The target is the nitrogen fixation protein NifX from Paenibacillus.

Target sequence: MKIAFTSDDGLTVNAHFGQSLQFAIYKMTRSGAVELLEIRRIPTDSGQDEHGKIAARIAAVEDCALVFLMQIGASAAARVTRKKIMPVKVPGGSSIEGQLRRLQEMLRGTPPLWLAKIFNEEEALEEGEKQNGRAGR

Starting nanobody (VHH), numbered sequentially along the chain: QLQLVESGGGLVQAGGSMRLSCAASGFISSQQFGWHRQAPGKQRELVAKIVLTLASYDDSVKGRFTISRDNTKNTVYLQMNSLKVEDTAVYYCAARVWVGVSREYYWGQGTQVTVSS

Modelled complex:
Amino acid sequence: MKIAFTSDDGLTVNAHFGQSLQFAIYKMTRSGAVELLEIRRIPTDSGQDEHGKIAARIAAVEDCALVFLMQIGASAAARVTRKKIMPVKVPGGSSIEGQLRRLQEMLRGTPPLWLAKIFNEEEALEEGEKQNGRAGR
Amino acid sequence: QLQLVESGGGLVQAGGSMRLSCAASGFISSQQFGWHRQAPGKQRELVAKIVLTLASYDDSVKGRFTISRDNTKNTVYLQMNSLKVEDTAVYYCAARVWVGVSREYYWGQGTQVTVSS
Repeated sequence: MKIAFTSDDGLTVNAHFGQSLQFAIYKMTRSGAVELLEIRRIPTDSGQDEHGKIAARIAAVEDCALVFLMQIGASAAARVTRKKIMPVKVPGGSSIEGQLRRLQEMLRGTPPLWLAKIFNEEEALEEGEKQNGRAGR
Repeated sequence: QLQLVESGGGLVQAGGSMRLSCAASGFISSQQFGWHRQAPGKQRELVAKIVLTLASYDDSVKGRFTISRDNTKNTVYLQMNSLKVEDTAVYYCAARVWVGVSREYYWGQGTQVTVSS
């Protein structure tokens, strides 16, 4: 699964979702292996209203299952959730490493249903893509 | 430019232990490090990776190898226990470094590990 961290420093969760300058994008496998995939910078063009600014940030994390953030407005949270992206609120200054370790610990044990569902749905999508791709598309 | 220098390779009997070191020339706390190996006639493969302090391993070495880092010494380690003849390879330290949004790769020159039966 892909995990977005609302992080202007790449080490801590330190921004409001609607105010973030960038997202750190991690990948975690079901085995708990992690990788930093990329840093996604938000364009500074502010010719949009508040709705358009939130849309830009939703687009930046649209392929993620989770987005870790310090704060999110109710409207933005509803829009993110409709995209099947779970906003996870943590205290400002919480370490990215600490959040990743917590997720790994959940995967070692019996994972919560919401976490198991994310991986089960991703694996089902990947199986459908392999079957379609193998037909010579 | 980040420089990576491996040390600690050599000859060891099967069942033995060896510790590899990778000294980095710069600050490493936010970087990703990996140990890769290449046996003769094989492709280079990832053996162990450390992201922040979070370690992961190839299934062939899980439970036998441990990757760790010491940020005060700018050094990454690979502790190899219960060594097998099939662990014989050149071992490479690698770093994935972010400079802003750009991702750069750095490799050491490699150190030979030979496991005799």

Every structure and binding outcome here comes from computational prediction rather than measurement.

With phenylalanine in place of the binder's Leu52, is the mutant better, worse or equivalent? It is predicted to be better, and it becomes the incumbent, the design to beat. In CDR2, leucine rests against only the target's Glu97, whereas phenylalanine also reaches Tyr26, Ile96 and Leu100. The larger ring probably covers this mostly hydrophobic patch more fully, outweighing a lost contact between binder Leu54 and target Val34.

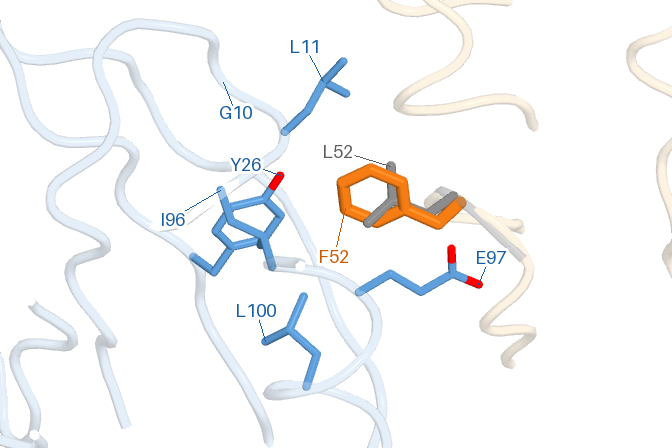
Phenylalanine (orange) in place of Leu52 (gray), with target residues including Tyr26, Ile96, Glu97 and Leu100 in blue. Dashes in these pictures mark polar contacts in a single prediction; the text counts only contacts that most of the models share.

Would you expect valine in place of the binder's Phe52 to destabilise the complex? Yes, it is predicted to be far less stable, so phenylalanine stays. The mutant cannot be placed reliably on the target, leaving its contacts unknown. The advantage of phenylalanine over both leucine and valine suggests that the patch around target Tyr26 and Leu100 needs reach as well as hydrophobicity.

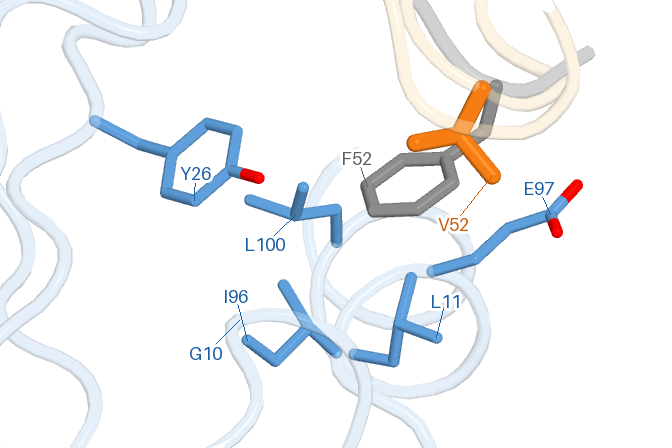
Valine in place of Phe52, overlaid on the incumbent's pose beside target Tyr26, Ile96, Glu97 and Leu100.

Is phenylalanine in place of Gln32, in the binder's CDR1, worth having? Probably not; binding is predicted to fall, and the incumbent stands. Glutamine hydrogen-bonds to the backbone of target Leu36. Phenylalanine lies against target Leu11 and Leu36, but its ring cannot form that bond, and the binder sits differently. The polar link may help set the binder's orientation.

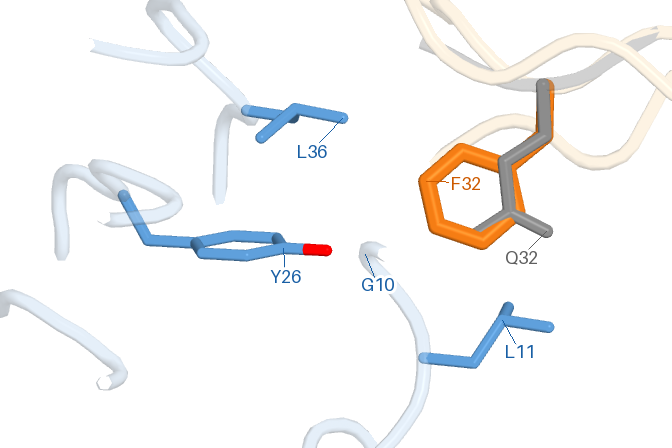
Phenylalanine in place of Gln32 near target Leu11 and Leu36, with the incumbent overlaid on the mutant's pose.

Does glutamine in place of the binder's Leu54 reduce binding? Yes, predicted binding drops, so leucine is kept. This CDR2 residue lies along a target helix, against Leu100, Arg101 and Gln104. The mutant yields no trustworthy arrangement, but a polar amide is plausibly a poorer partner for Leu100 and the hydrocarbon stems of the other two side chains.

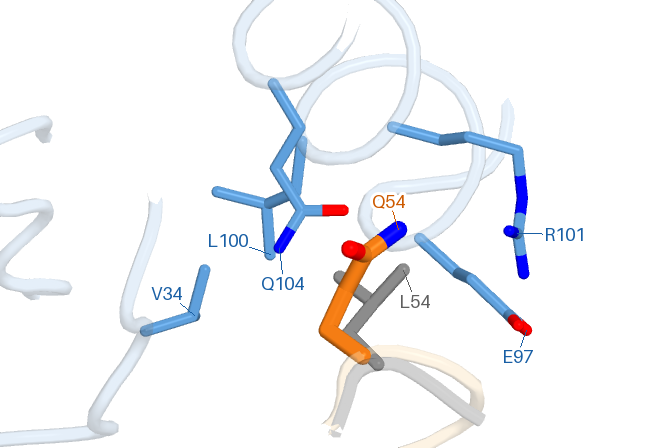
Glutamine in place of Leu54, overlaid on the incumbent's pose beside target Leu100, Arg101 and Gln104.

How does asparagine in place of the binder's Val51 compare: better, worse or equivalent? It is predicted to be far worse and is set aside. Valine, in CDR2, makes a nonpolar contact with Val34 on a target strand. The mutant's placement is uncertain, though burying an amide against that side chain would probably be costly.

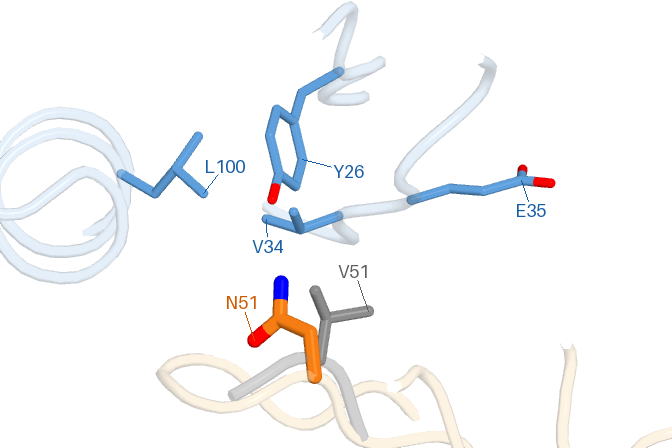
Asparagine in place of Val51, overlaid on the incumbent's pose near target Tyr26 and Val34.

Would valine in place of the binder's Gln31 destabilise the complex? No, predicted stability stays about the same, and the incumbent remains. This CDR1 glutamine only grazes target Gly10 and Leu36; valine brushes these plus Leu11 and Tyr26. Elsewhere, binder Arg96 trades its salt bridge with target Glu35 for a hydrogen bond to the Leu37 backbone. Binder Trp98 gains target Gly10 and Ala24, while binder Ser56 leaves target Ala33. These shifts may roughly cancel.

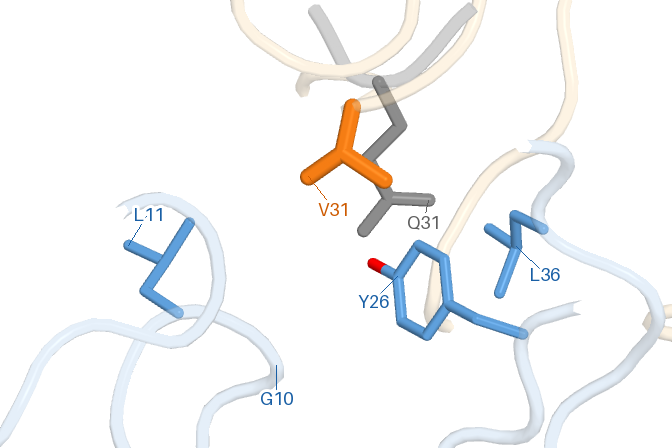
Valine in place of Gln31, with target Gly10, Leu11, Tyr26 and Leu36.

Is it worth putting serine in place of the binder's Thr53? Probably, yes. A gain in binding is predicted, and this mutant becomes the incumbent. Both residues hydrogen-bond to target Glu97 through their CDR2 backbone, but threonine's side-chain bonds to target Glu97 and Arg101 are absent from this serine model. The contacts do not explain why shedding a methyl group helps.

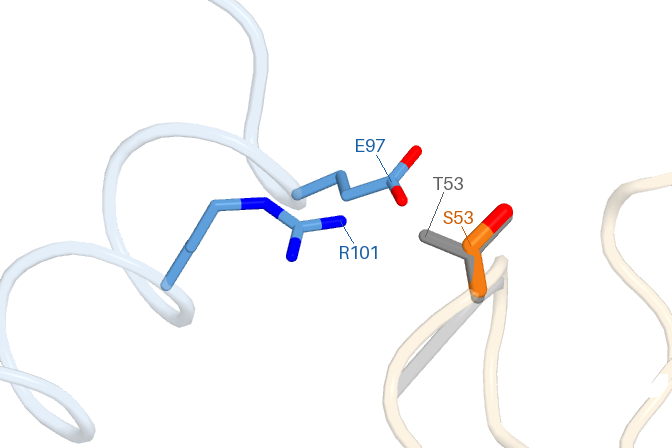
Serine in place of Thr53, with target Glu97 and Arg101.

Does asparagine in place of the binder's Gln32 weaken binding? Yes, a large loss is predicted, so glutamine stays. Glutamine fits against target Glu35 and Leu36 while bonding to the Leu36 backbone; with asparagine, no dependable binding geometry emerges. The amide is retained on a side chain one carbon shorter, which suggests that it no longer reaches its partner.

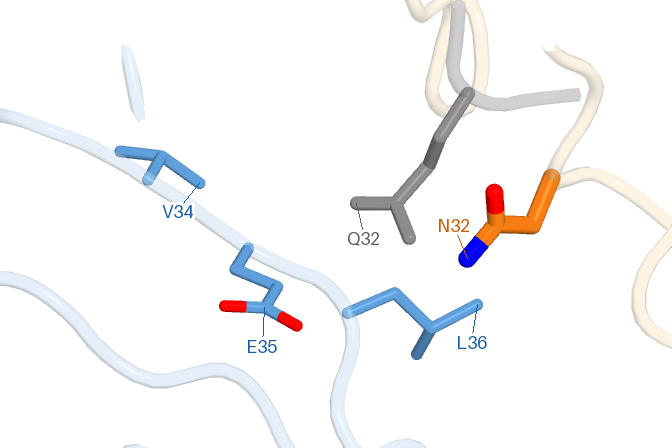
Asparagine in place of Gln32, with target Val34, Glu35 and Leu36.

Take phenylalanine in place of Trp98 together with serine in place of Arg103, both in the binder's CDR3: better, worse or equivalent? The prediction is better, and the double mutant is the new incumbent. The smaller ring keeps target Leu36, Leu37 and Glu38 but gives up Ile39. Serine makes no lasting contact, and the target's Leu37 backbone, formerly bonded to binder Arg103, now bonds to binder Arg96. That handover may make Arg103 dispensable, but neither mutation can be credited alone.

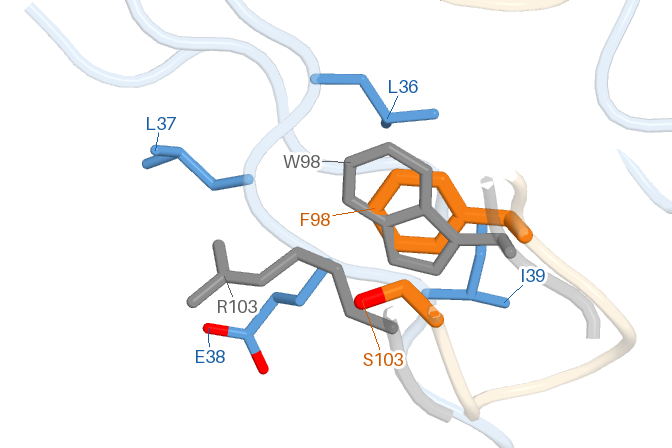
Phenylalanine in place of Trp98 and serine in place of Arg103, with target Leu36, Leu37, Glu38 and Ile39.

Would you expect isoleucine in place of the binder's Ser30 to destabilise the complex? Yes, severely, according to the prediction, and the incumbent holds. This CDR1 serine lightly brushes target Leu11. Isoleucine finds no consistent partner, and binder Val101 loses target Ile39. The bulkier residue might disturb the binder's loops, though these small contact changes hardly account for so large a drop.

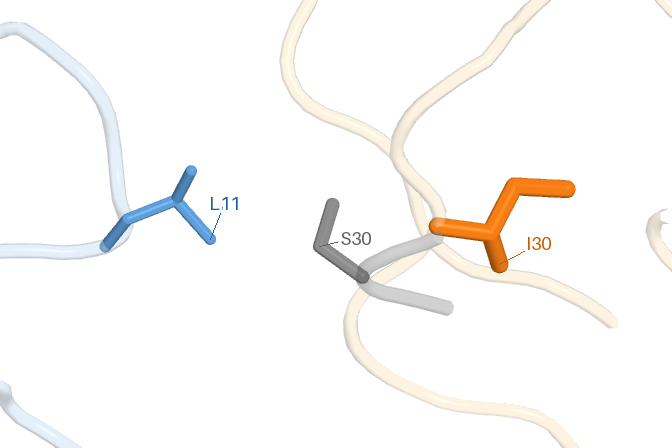
Isoleucine in place of Ser30, with target Leu11.

What about alanine in place of the binder's Gln32: is it worthwhile? Probably not; binding is predicted to fall sharply, and glutamine is retained. Alanine loses the contacts with target Glu35 and Leu36, including the backbone hydrogen bond, although binder Phe98 picks up target Ile39. Together with the phenylalanine and asparagine mutants, this suggests that position 32 needs both glutamine's length and its amide.

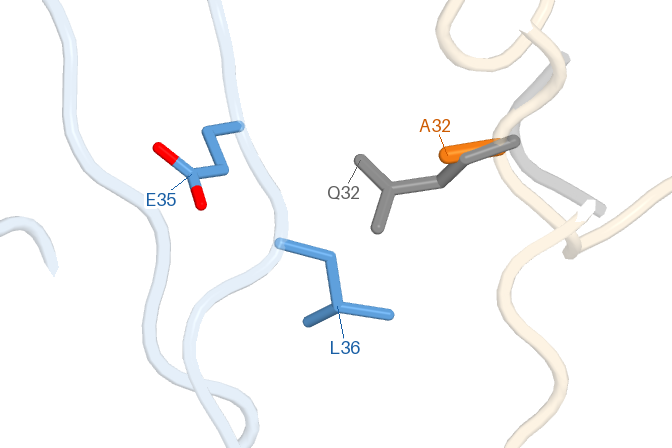
Alanine in place of Gln32, with target Glu35 and Leu36.

Does leucine in place of the binder's Gly100 reduce binding? Yes, computed binding is much weaker, so glycine stays. Glycine, in CDR3, only skims target Ile39. Leucine's backbone hydrogen-bonds to target Arg41, and binder Phe98 gains target Ile39, but binder Val101 loses that residue and binder Gln32 no longer nestles against target Leu36. Glycine may permit a loop shape that matters more than the added bond.

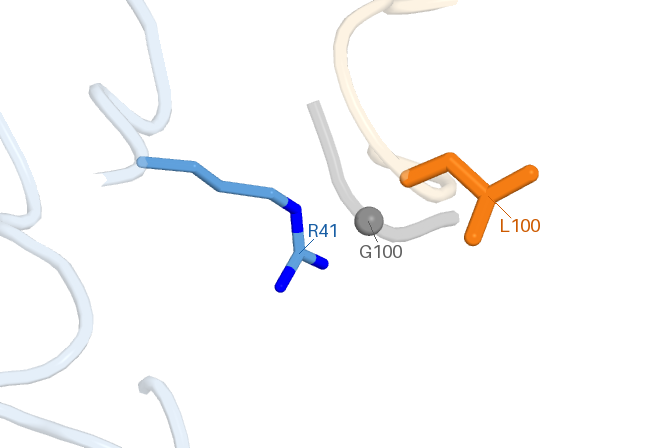
Leucine in place of Gly100, with target Arg41.

Is the binder better, worse or equivalent with tyrosine in place of its Ser56? It is predicted to be worse, and the incumbent is unchanged. At this CDR2 position, both residues touch target Ala33. The ring adds bulk without finding another partner and may be awkward to accommodate, but the contacts give no clear cause.

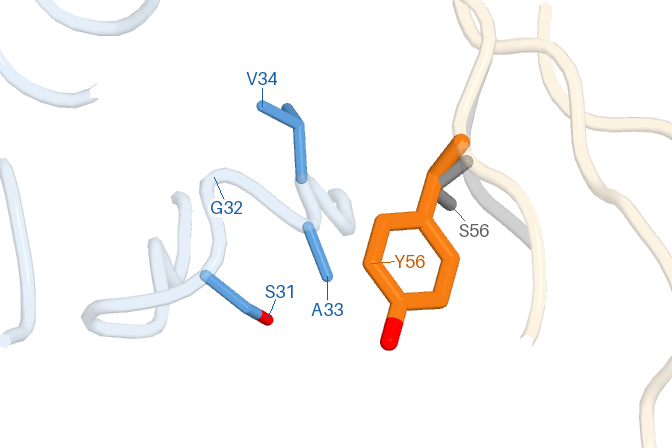
Tyrosine in place of Ser56, with target Ser31, Gly32, Ala33 and Val34.

Would threonine in place of the binder's Phe98 make the complex less stable? Yes, the modelled complex is far less stable, so phenylalanine is kept. The ring spans target Leu36, Leu37 and Glu38, whereas threonine meets Leu36 and Ile39, and binder Val101 loses its contact with Ile39. Tryptophan also spans this stretch, so a broad aromatic face seems to suit the strand better than a small polar side chain.

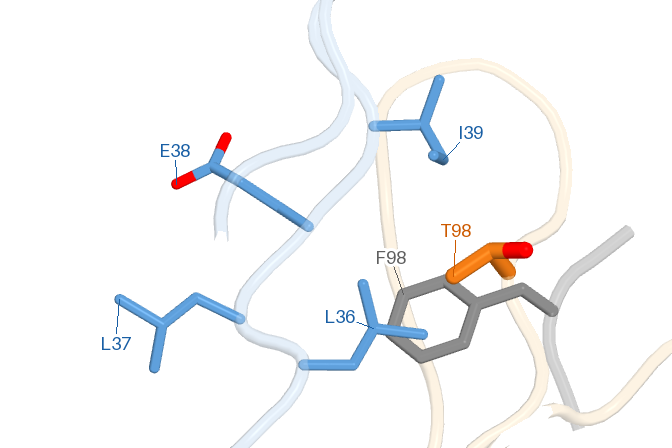
Threonine in place of Phe98, with target Leu36, Leu37, Glu38 and Ile39.

Consider leucine in place of Val51 and asparagine in place of Leu54 in the binder: is the pair worth it? Probably not; a steep fall in binding is predicted, and neither is adopted. In the incumbent, Val51 meets target Val34, and Leu54 meets target Leu100, Arg101 and Gln104; the mutant has no reliable placement. A polar residue at 54 may be unfavorable, as with glutamine, but the larger residue at 51 could also contribute.

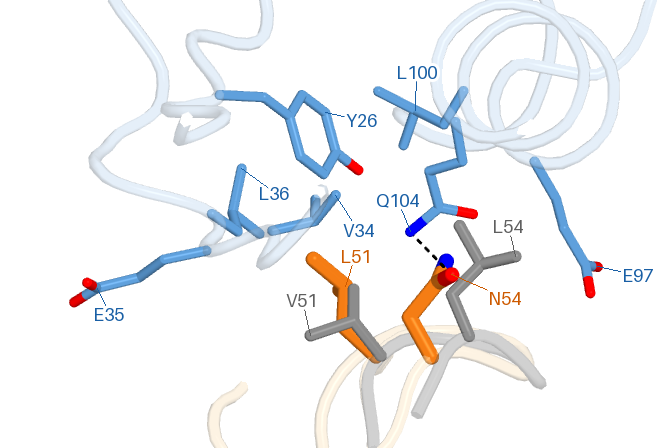
Leucine in place of Val51 and asparagine in place of Leu54, overlaid on the incumbent's pose near target Val34, Leu100 and Gln104.

The best design overall carries Phe52, Ser53, Phe98 and Ser103. It is predicted to bind far better than the starting nanobody, and its interface is modelled with confidence.

Final sequence: QLQLVESGGGLVQAGGSMRLSCAASGFISSQQFGWHRQAPGKQRELVAKIVFSLASYDDSVKGRFTISRDNTKNTVYLQMNSLKVEDTAVYYCAARVFVGVSSEYYWGQGTQVTVSS

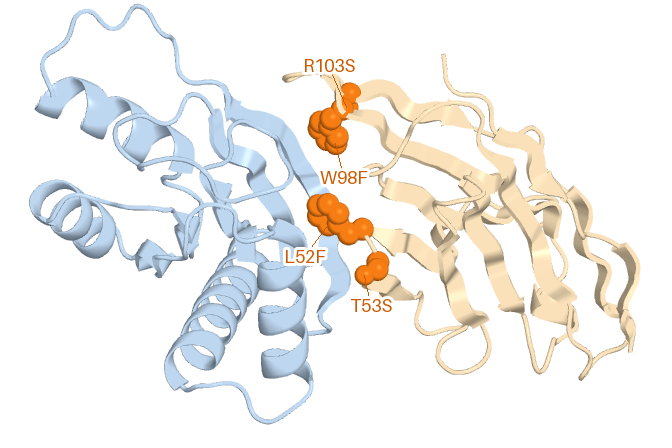
The whole final complex, with the target pale blue, the binder pale orange and the side chains that differ from the start as orange spheres.

Against NifX, the predictions favor a binder that covers a helix and the neighboring strand residues. On the helix side, they favor a large aromatic residue at binder position 52, against target Ile96, Glu97 and Leu100 and the nearby strand's Tyr26. Nonpolar Val51 and Leu54 flank it in the binder. Serine is preferred to threonine at 53, and in the final model its side chain does hydrogen-bond to target Glu97 and Arg101.

Along the strand, they favor side chains that reach the target's backbone: binder Gln32 bonds to Leu36, Lys49 to Val34 and Arg96 to Leu37. The latter two also form salt bridges with target Glu35, though no mutant tests them. An aromatic ring at binder position 98 covers target Leu36 through Glu38, with binder Val101 beside target Ile39.

The predictions argue against shrinking the binder's rings at 52 and 98 to small branched residues, putting amides at 51 or 54, shortening Gln32 or removing its amide, and adding bulk at Ser30, Ser56 or Gly100.